A minibinder against a winged helix-turn-helix regulator

The target is a winged helix-turn-helix transcriptional regulator from Verrucomicrobiales, possibly a single domain of it.

Target sequence: MAFAKTEQFDPEIIEMATFASALSHPARITLLKYLLDHPDCRCSELVDTLPLSQPSCSRHLAELRKAGLVEGSQMGNEVRYHLKSERIKRFCDAFHCTLNP

Starting binder: GDGDEDEEEAEVRALMVQLVQGLAAFDDGKIYREARRRDPEGARRYLAEYDELNDEFERALKALDLRRMMRMLRRMMRLRRRFRRDFERERRRQ

In silico complex, binder last:
């Protein structure tokens, strides 16, 4: 029964695919690398530095937050974003890569 | 047989590693920014195409469809390679 095989799907593959879905996008990799050097950024600051509209930037940050790679903190009327260091380490280990310059 | 699915899992894993490693390289971010400066509409179209493939990959993942996952990963890698090749060709013309 083919369905039974999919129920035994390796959980490690699911986690890797979740990271890949979030990070296999040039705009999101660019945002992640920028946040390595500029912690606690607002979306408006990212728009000024990167070539993204505000709605597009917000959408990509939401995808990174959904994957657990970034976290937002409420600061007045805006949200500031920072990297989740342990989650980033797990991603880099899983893919044998670095995000450093 | 059952071994075929184990091979497909290994292949999906390898393709994900290859794509993510390529995107994590610093050259991709620099290349994208330069291409956008020279052809902003083309760069926007490239990202829109990438978005569509990425969405299809996520749907394949939710359906646990390894073959469709592999197909989408290969298409994203081809799109990335095409974009880098087009950027290099345009730079030589200038």

All structures and binding outcomes here are predictions from computed models, not measurements.

The first mutant changes the binder's methionine 16 to phenylalanine, leucine 47 to methionine, tyrosine 50 to phenylalanine and leucine 61 to alanine. On the target, positions 16 and 61 lie against the helix around Ala17, and positions 47 and 50 against His25 and Pro26. With these substitutions, predicted binding weakens greatly, and the starting design remains the running best. No reliable complex emerges. A rigid ring may fit poorly where methionine bends to the helix, but no single cause can be identified.

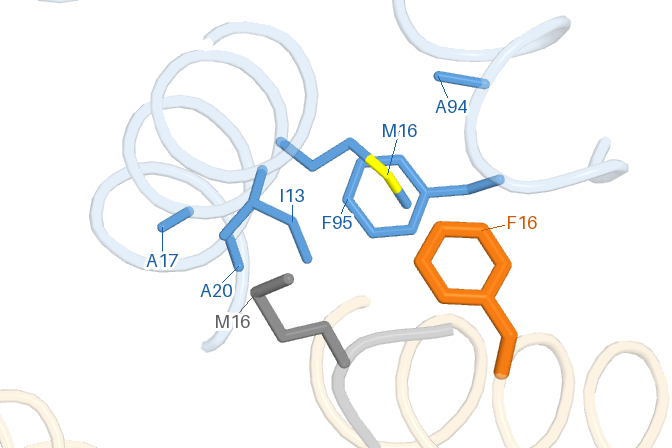
Methionine 16 to phenylalanine, overlaid on the earlier pose near target Met16, Ala17 and Ala20, with the old side chain gray, the new orange and the target blue. The close-ups each come from a single predicted structure, whose polar contacts are dashed; the description keeps to bonds found in a majority of the models.

The next mutant changes valine 17 to threonine and leucine 47 to tyrosine, at positions touching the target's Phe95 and its His25 and Pro26, respectively. The pair enhances predicted affinity, and both are carried forward. Threonine only grazes Phe95, but tyrosine makes a backbone hydrogen bond with His25 and reaches on to Ala27 and Leu52. This wider coverage plausibly explains the gain.

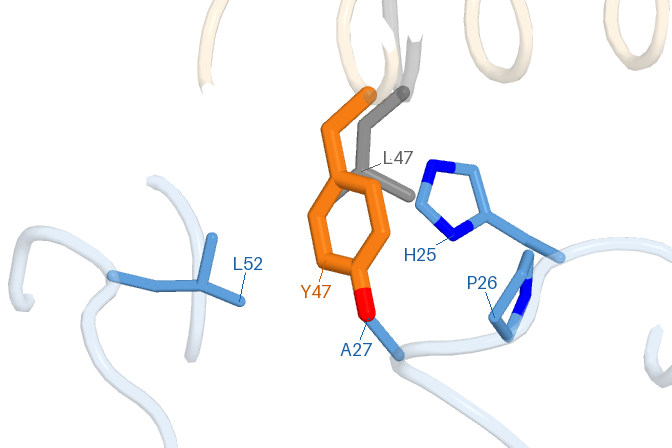
Leucine 47 to tyrosine, with target His25, Pro26, Ala27 and Leu52.

Glutamine 21 to glutamate comes with tyrosine 32 to phenylalanine, leucine 61 to arginine and methionine 76 to leucine. The glutamine hydrogen-bonds to the backbone of target Phe95, while the others touch Pro51, Ala17 and Ser24. The modelled interface is far worse than that of the running best, with no dependable placement. Glutamate cannot donate a hydrogen bond as glutamine does, which may contribute.

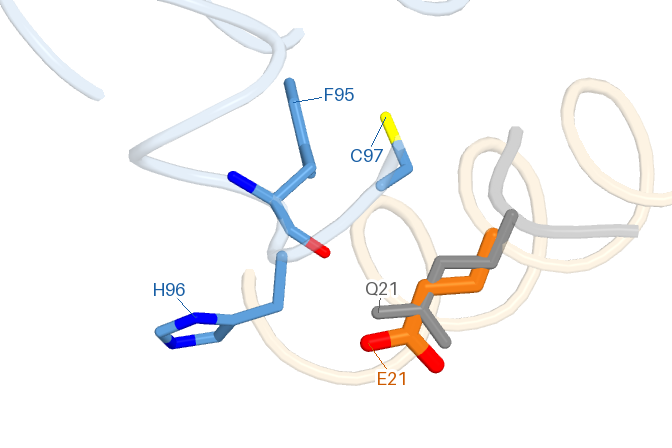
Glutamine 21 to glutamate, with target Phe95, His96 and Cys97.

Next are leucine 23 to glutamate, alanine 25 to glutamate, phenylalanine 57 to isoleucine and methionine 69 to valine. The leucine rests on target Ser24, Pro26 and Ile29 and the phenylalanine on Ala20 and Ser21; the other two make marginal contact. According to the prediction, the mutant is much worse at holding the target. Its position is unresolved, but burying a charge against proline and isoleucine would probably be costly.

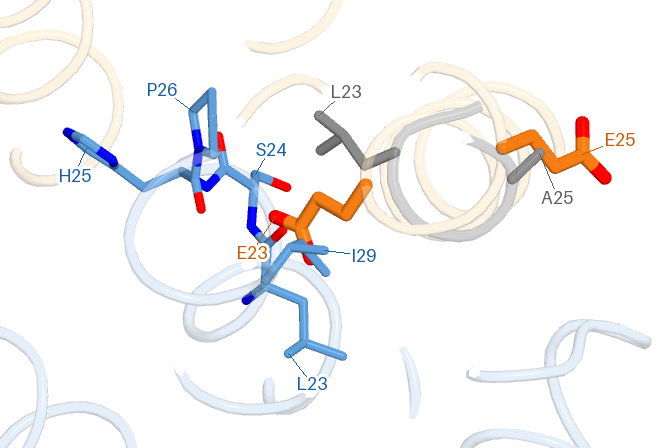
Leucine 23 and alanine 25 to glutamate, overlaid on the earlier pose near target Ser24, Pro26 and Ile29.

Another mutant combines aspartate 27 to asparagine, tyrosine 32 to phenylalanine, phenylalanine 57 to tryptophan and leucine 66 to valine. The aspartate skims target Thr30 and Lys33, and the rest meet Pro51, Ala20 and Ser21, and Phe9, respectively. The computed hold is much looser. Position 32 leaves Pro51, tryptophan trades Ala20 for Ala17, and salt bridges to target Asp10 and Lys66 disappear. The larger ring may disturb the seating of the binder's third helix.

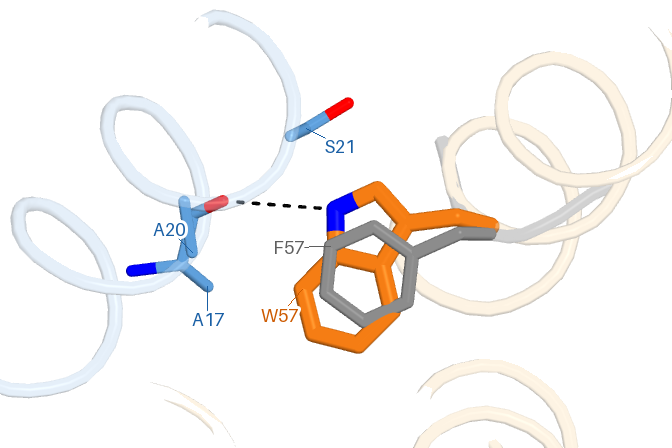
Phenylalanine 57 to tryptophan, with target Ala17, Ala20 and Ser21.

Alanine 24 to isoleucine is tried with tyrosine 47 to methionine, asparagine 54 to histidine and leucine 61 to alanine. The alanine touches target Cys97, the tyrosine covers His25 through Ala27 and Leu52, the asparagine hydrogen-bonds to Ser21 and Arg28, and the leucine meets Ala17. Predicted binding improves, and all four join the running best. Isoleucine nestles among target Ile29, Phe91, Cys97 and Leu99, retaining a backbone hydrogen bond to Lys33. Histidine hydrogen-bonds to Ser21 and Ser24 and leans on His25. Positions 47 and 61 lose contact, so filling the hydrophobic pocket and adding the histidine ring are the likelier benefits.

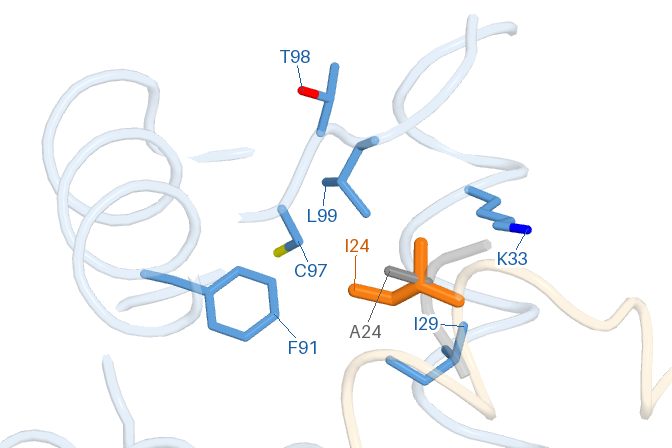
Alanine 24 to isoleucine, with target Ile29, Phe91, Cys97 and Leu99.

Arginine 13 to glutamate and leucine 23 to tyrosine follow. The arginine forms a salt bridge with target Asp10, and the leucine lies along Ser24, His25 and Pro26. With this pair, predicted binding weakens sharply, and no trustworthy complex forms. Glutamate could repel Asp10, and tyrosine may be too large for the leucine's place.

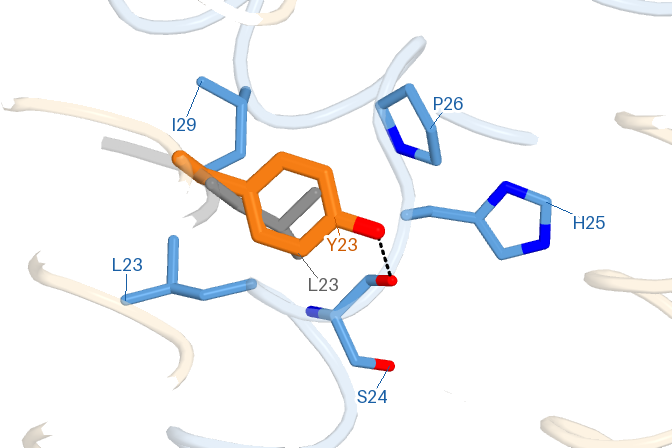
Leucine 23 to tyrosine, with target Ser24, His25 and Pro26.

The next mutant carries glutamate 9 to aspartate, arginine 13 to aspartate, phenylalanine 57 to arginine and glutamate 58 to valine. On the target, these positions respectively meet Phe9 and Ile13, pair with Asp10, cover Ala20 and Ser21, and pair with Arg28. The substitutions greatly reduce predicted affinity and leave the placement uncertain. Removing both charge pairs while putting a charge over Ala20 is a plausible cause.

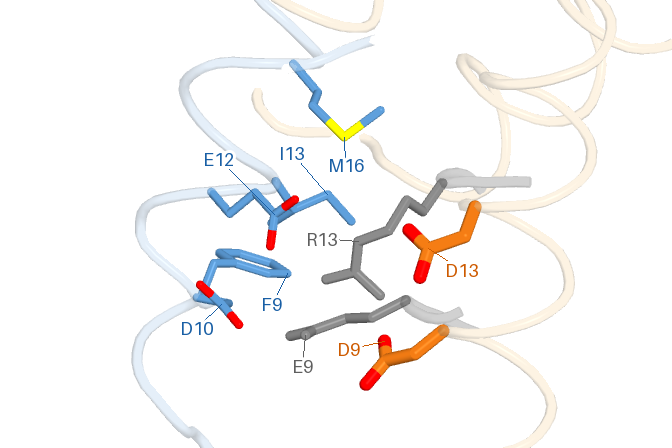
Arginine 13 and glutamate 9 to aspartate, overlaid on the earlier pose near target Phe9, Asp10 and Ile13.

Aspartate 2 to lysine accompanies glutamate 9 to leucine, arginine 13 to alanine and aspartate 28 to proline. Both aspartates have little target contact, whereas the glutamate touches Phe9 and Ile13, and the arginine Asp10 and Met16. The predicted interface is far poorer than that of the running best. Leucine keeps the glutamate's partners and proline gains Pro26 and Ile29, but alanine gives up Asp10 and hardly reaches Met16. Position 13 may need a long side chain.

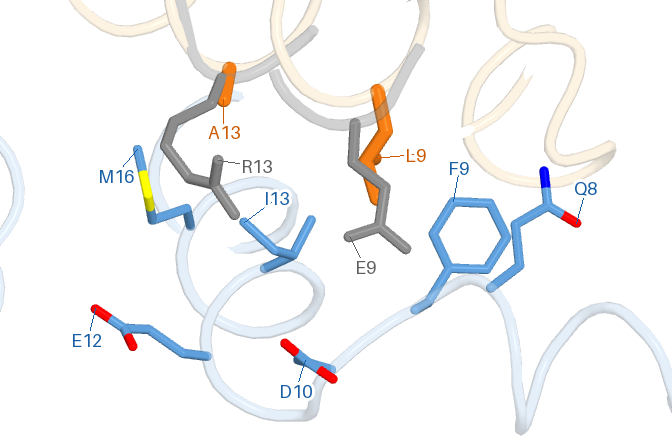
Glutamate 9 to leucine and arginine 13 to alanine, with target Phe9, Asp10, Ile13 and Met16.

Next come glutamate 9 to isoleucine, aspartate 55 to tyrosine, phenylalanine 57 to tyrosine and methionine 76 to serine. The aspartate pairs with target Arg59, the methionine brushes Ser24, and positions 9 and 57 sit as before. The model makes this binder much worse at holding the target, with no settled arrangement. A lost salt bridge and a hydroxyl crowded against Ala20 are possible reasons.

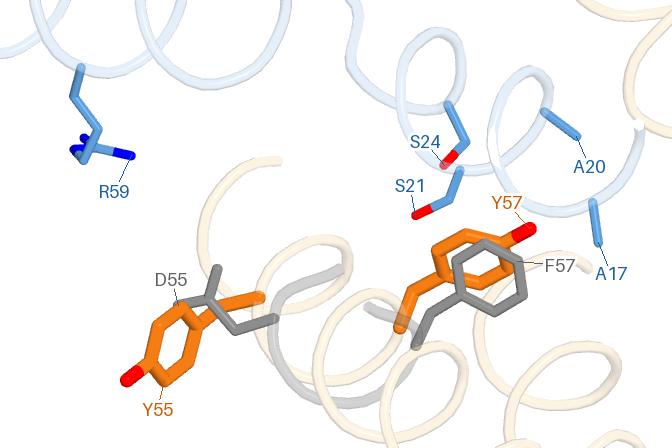
Phenylalanine 57 and aspartate 55 to tyrosine, with target Ala20, Ser21 and Arg59.

Glutamate 58 to arginine is paired with methionine 76 to isoleucine. The glutamate touches target Ser21 and bridges to Arg28, though it also lies near the like-charged Glu63; the methionine contributes little contact. The predicted hold is far looser, and no convincing complex appears. Arginine might suit Glu63, but would face the target's Arg28 and Arg59, which may matter more.

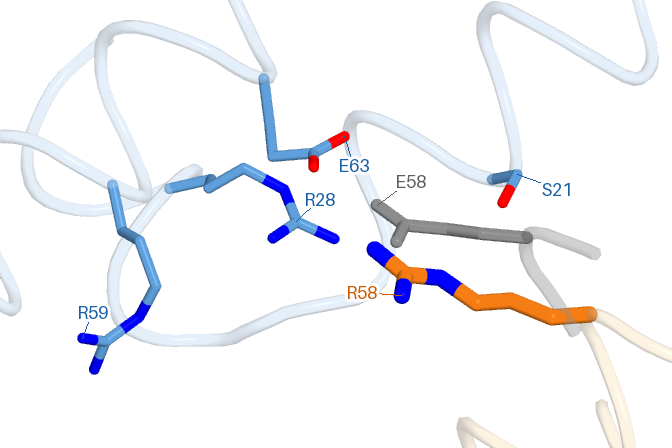
Glutamate 58 to arginine, with target Arg28, Arg59 and Glu63.

The following mutant has isoleucine 24 to alanine, arginine 33 to glutamate, methionine 47 to leucine and leucine 64 to glycine. The isoleucine fills the target's Phe91 pocket, the arginine touches Pro51, the methionine skims His25 and Pro26, and the leucine covers Phe9 and Ile14. Computed binding worsens greatly. Position 47 packs more closely, but alanine abandons Ile29, Phe91 and Leu99, and glycine scarcely meets Phe9. Less buried hydrophobic surface probably accounts for much of the loss.

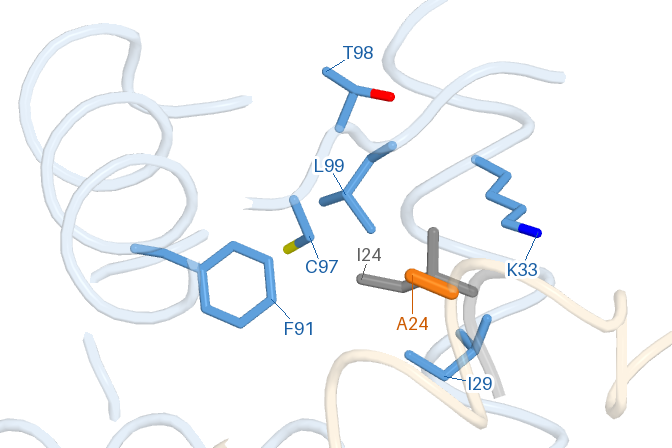
Isoleucine 24 to alanine, with target Ile29, Phe91, Cys97 and Leu99.

Aspartate 2 to leucine comes with leucine 19 to isoleucine, leucine 23 to valine and aspartate 51 to glutamate. Position 2 has no lasting partner, both leucines touch target Ser24, and aspartate 51 hydrogen-bonds to His25. With these substitutions, predicted binding weakens greatly. Valine leaves Ser24 and His25 for Ile29 while keeping Pro26, and the other positions retain their partners. The contacts hardly explain so large a drop, though beta-branched residues can be unfavorable in a helix.

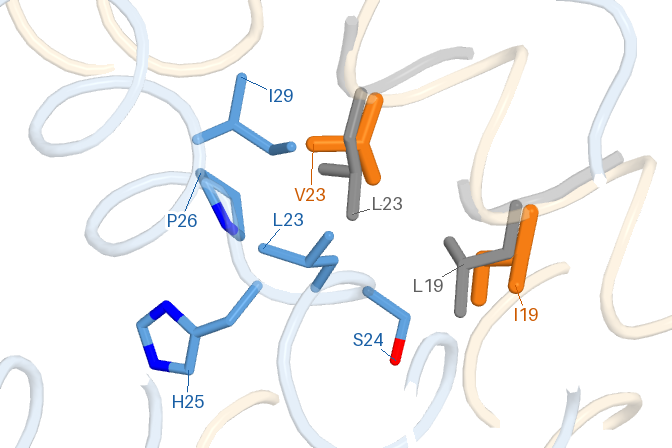
Leucine 23 to valine and leucine 19 to isoleucine, with target Ser24, Pro26 and Ile29.

Next are aspartate 27 to serine, glycine 29 to alanine, tyrosine 32 to methionine and alanine 43 to phenylalanine. The tyrosine touches target Pro51, the glycine skims Thr30 and Pro51, and the others have no stable contact. The set enhances predicted affinity and becomes the running best. Serine settles against Pro26 and Ile29, with a backbone hydrogen bond to Lys33. Methionine spans Thr30 and Pro51, phenylalanine also meets Pro51, and the binder's Arg33 hydrogen-bonds to the backbone of target Thr49. Together they appear to extend the interface around the target's Pro51 loop.

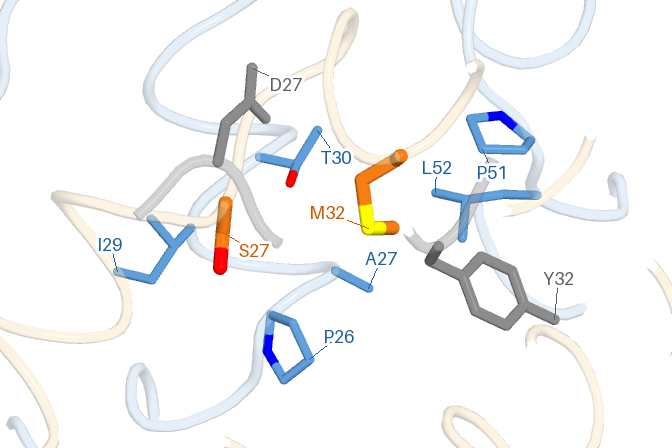
Aspartate 27 to serine and tyrosine 32 to methionine, with target Pro26, Ile29, Thr30 and Pro51.

Another mutant combines methionine 16 to isoleucine, valine 20 to glutamate, tyrosine 50 to valine and histidine 54 to asparagine. The methionine lies on the target's Ala17 helix, the valine touches Phe91 and Phe95, and the two rings meet Ser24 and His25. The modelled interface is far worse than that of the running best. The binder shifts, glutamate leaves the phenylalanines for Thr98, and hydrogen bonds to the backbones of Ser21 and Ser24 vanish. A charge probably suits this aromatic patch poorly.

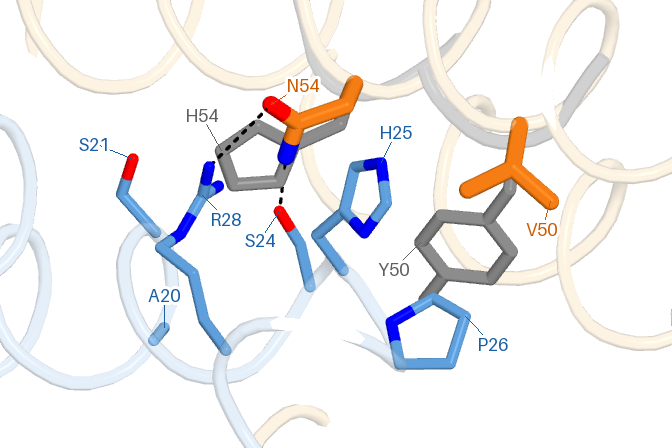
Histidine 54 to asparagine and tyrosine 50 to valine, with target Ser21, Ser24, His25 and Arg28.

Isoleucine 24 to alanine and leucine 64 to glycine return, now with arginine 36 to leucine and glutamate 90 to arginine. The first three touch the target's Phe91 pocket, Thr6 and Phe9, and Pro51, respectively; position 90 has no regular partner. According to the prediction, the binder is worse at holding the target. Leucine 36 keeps Pro51, but the pocket empties and Phe9 is again largely released. New contacts with target Phe3 and Ala4 may soften the loss.

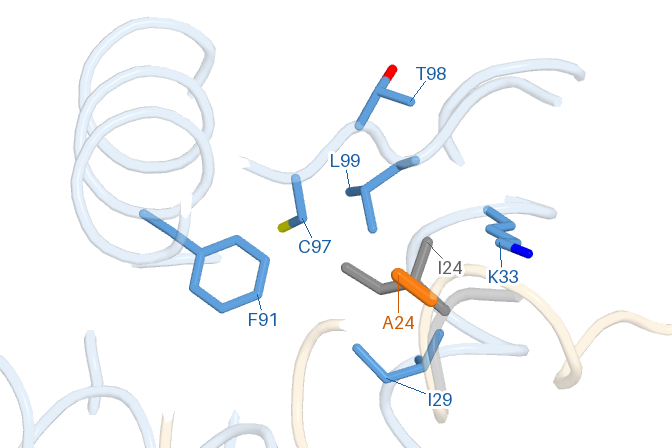
Isoleucine 24 to alanine, with target Ile29, Lys33, Phe91 and Leu99.

Arginine 13 to serine is combined with leucine 23 to alanine, arginine 36 to histidine and glutamate 58 to aspartate. These positions touch target Met16, Ser24 through Pro26, Pro51 and Ser21, respectively. The computed hold is much looser. The clearest loss is at position 23, where alanine keeps only Ser24, and the binder's Tyr46 also leaves Pro26. Uncovering that proline may be the main cost.

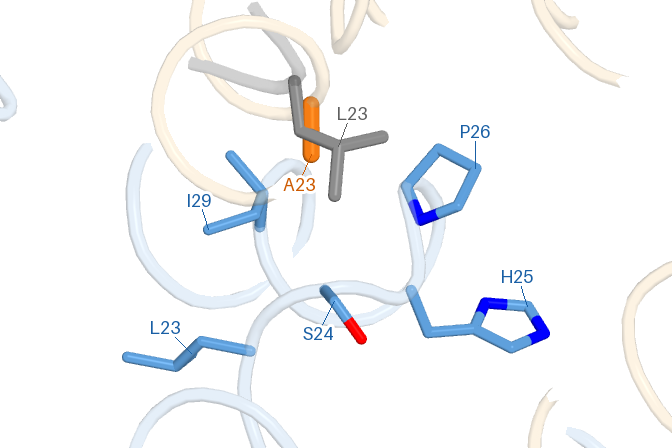
Leucine 23 to alanine, with target Ser24, His25 and Pro26.

Aspartate 28 to asparagine comes with phenylalanine 57 to glycine, leucine 64 to serine and leucine 66 to phenylalanine. The aspartate grazes target Thr30 and Lys33, the phenylalanine covers Ala20 and Ser21, and both leucines meet Phe9. Predicted binding worsens greatly, with no reliable placement. Glycine removes a broad contact and may destabilize the helix, while serine offers Phe9 little nonpolar surface.

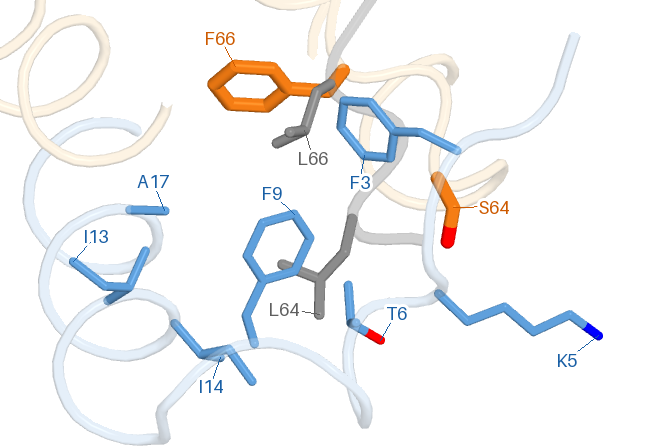
Leucine 64 to serine and leucine 66 to phenylalanine, with target Thr6, Phe9 and Ile14.

The best design overall is the mutant that introduces Ser27, Ala29, Met32 and Phe43, and it retains Thr17, Ile24, Met47, His54 and Ala61 from earlier mutants. It is predicted to bind far better than the start, in a confidently modelled complex.

Final binder: GDGDEDEEEAEVRALMTQLVQGLIAFSDAKIMREARRRDPEGFRRYMAEYDELHDEFERAAKALDLRRMMRMLRRMMRLRRRFRRDFERERRRQ

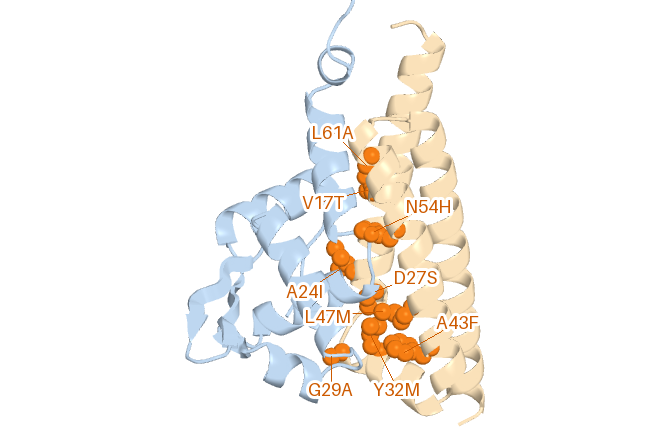
The final complex, with the target pale blue, the binder pale orange and side chains that differ from the start as orange spheres.

The predictions favor close, mostly nonpolar coverage of this target, although grouped substitutions leave each residue's share uncertain. In the binder's first helix, that means flexible Met16 along the target's Ala17 helix, Val20 against Phe91 and Phe95, Leu23 over Ser24 to Pro26, and a pocket-filling Ile24. Further along, the binder's Ser27 fits beside target Pro26, Met32 and Phe43 flank Pro51, Phe57 covers Ala20, and Leu64 and Leu66 meet Phe9. Polar groups suit the target's exposed backbone and His25, which the binder's Gln21, Tyr50, Asp51 and His54 engage through hydrogen bonds.

The predictions also favor keeping the binder's long Arg13 and acidic Glu58. They disfavor charges at binder positions 20, 23 and 57, and shrinking the side chains at 24 and 64. Every mutant that replaces the binder's Leu23 or Phe57 fares far worse in the models, even when the replacement is chemically similar.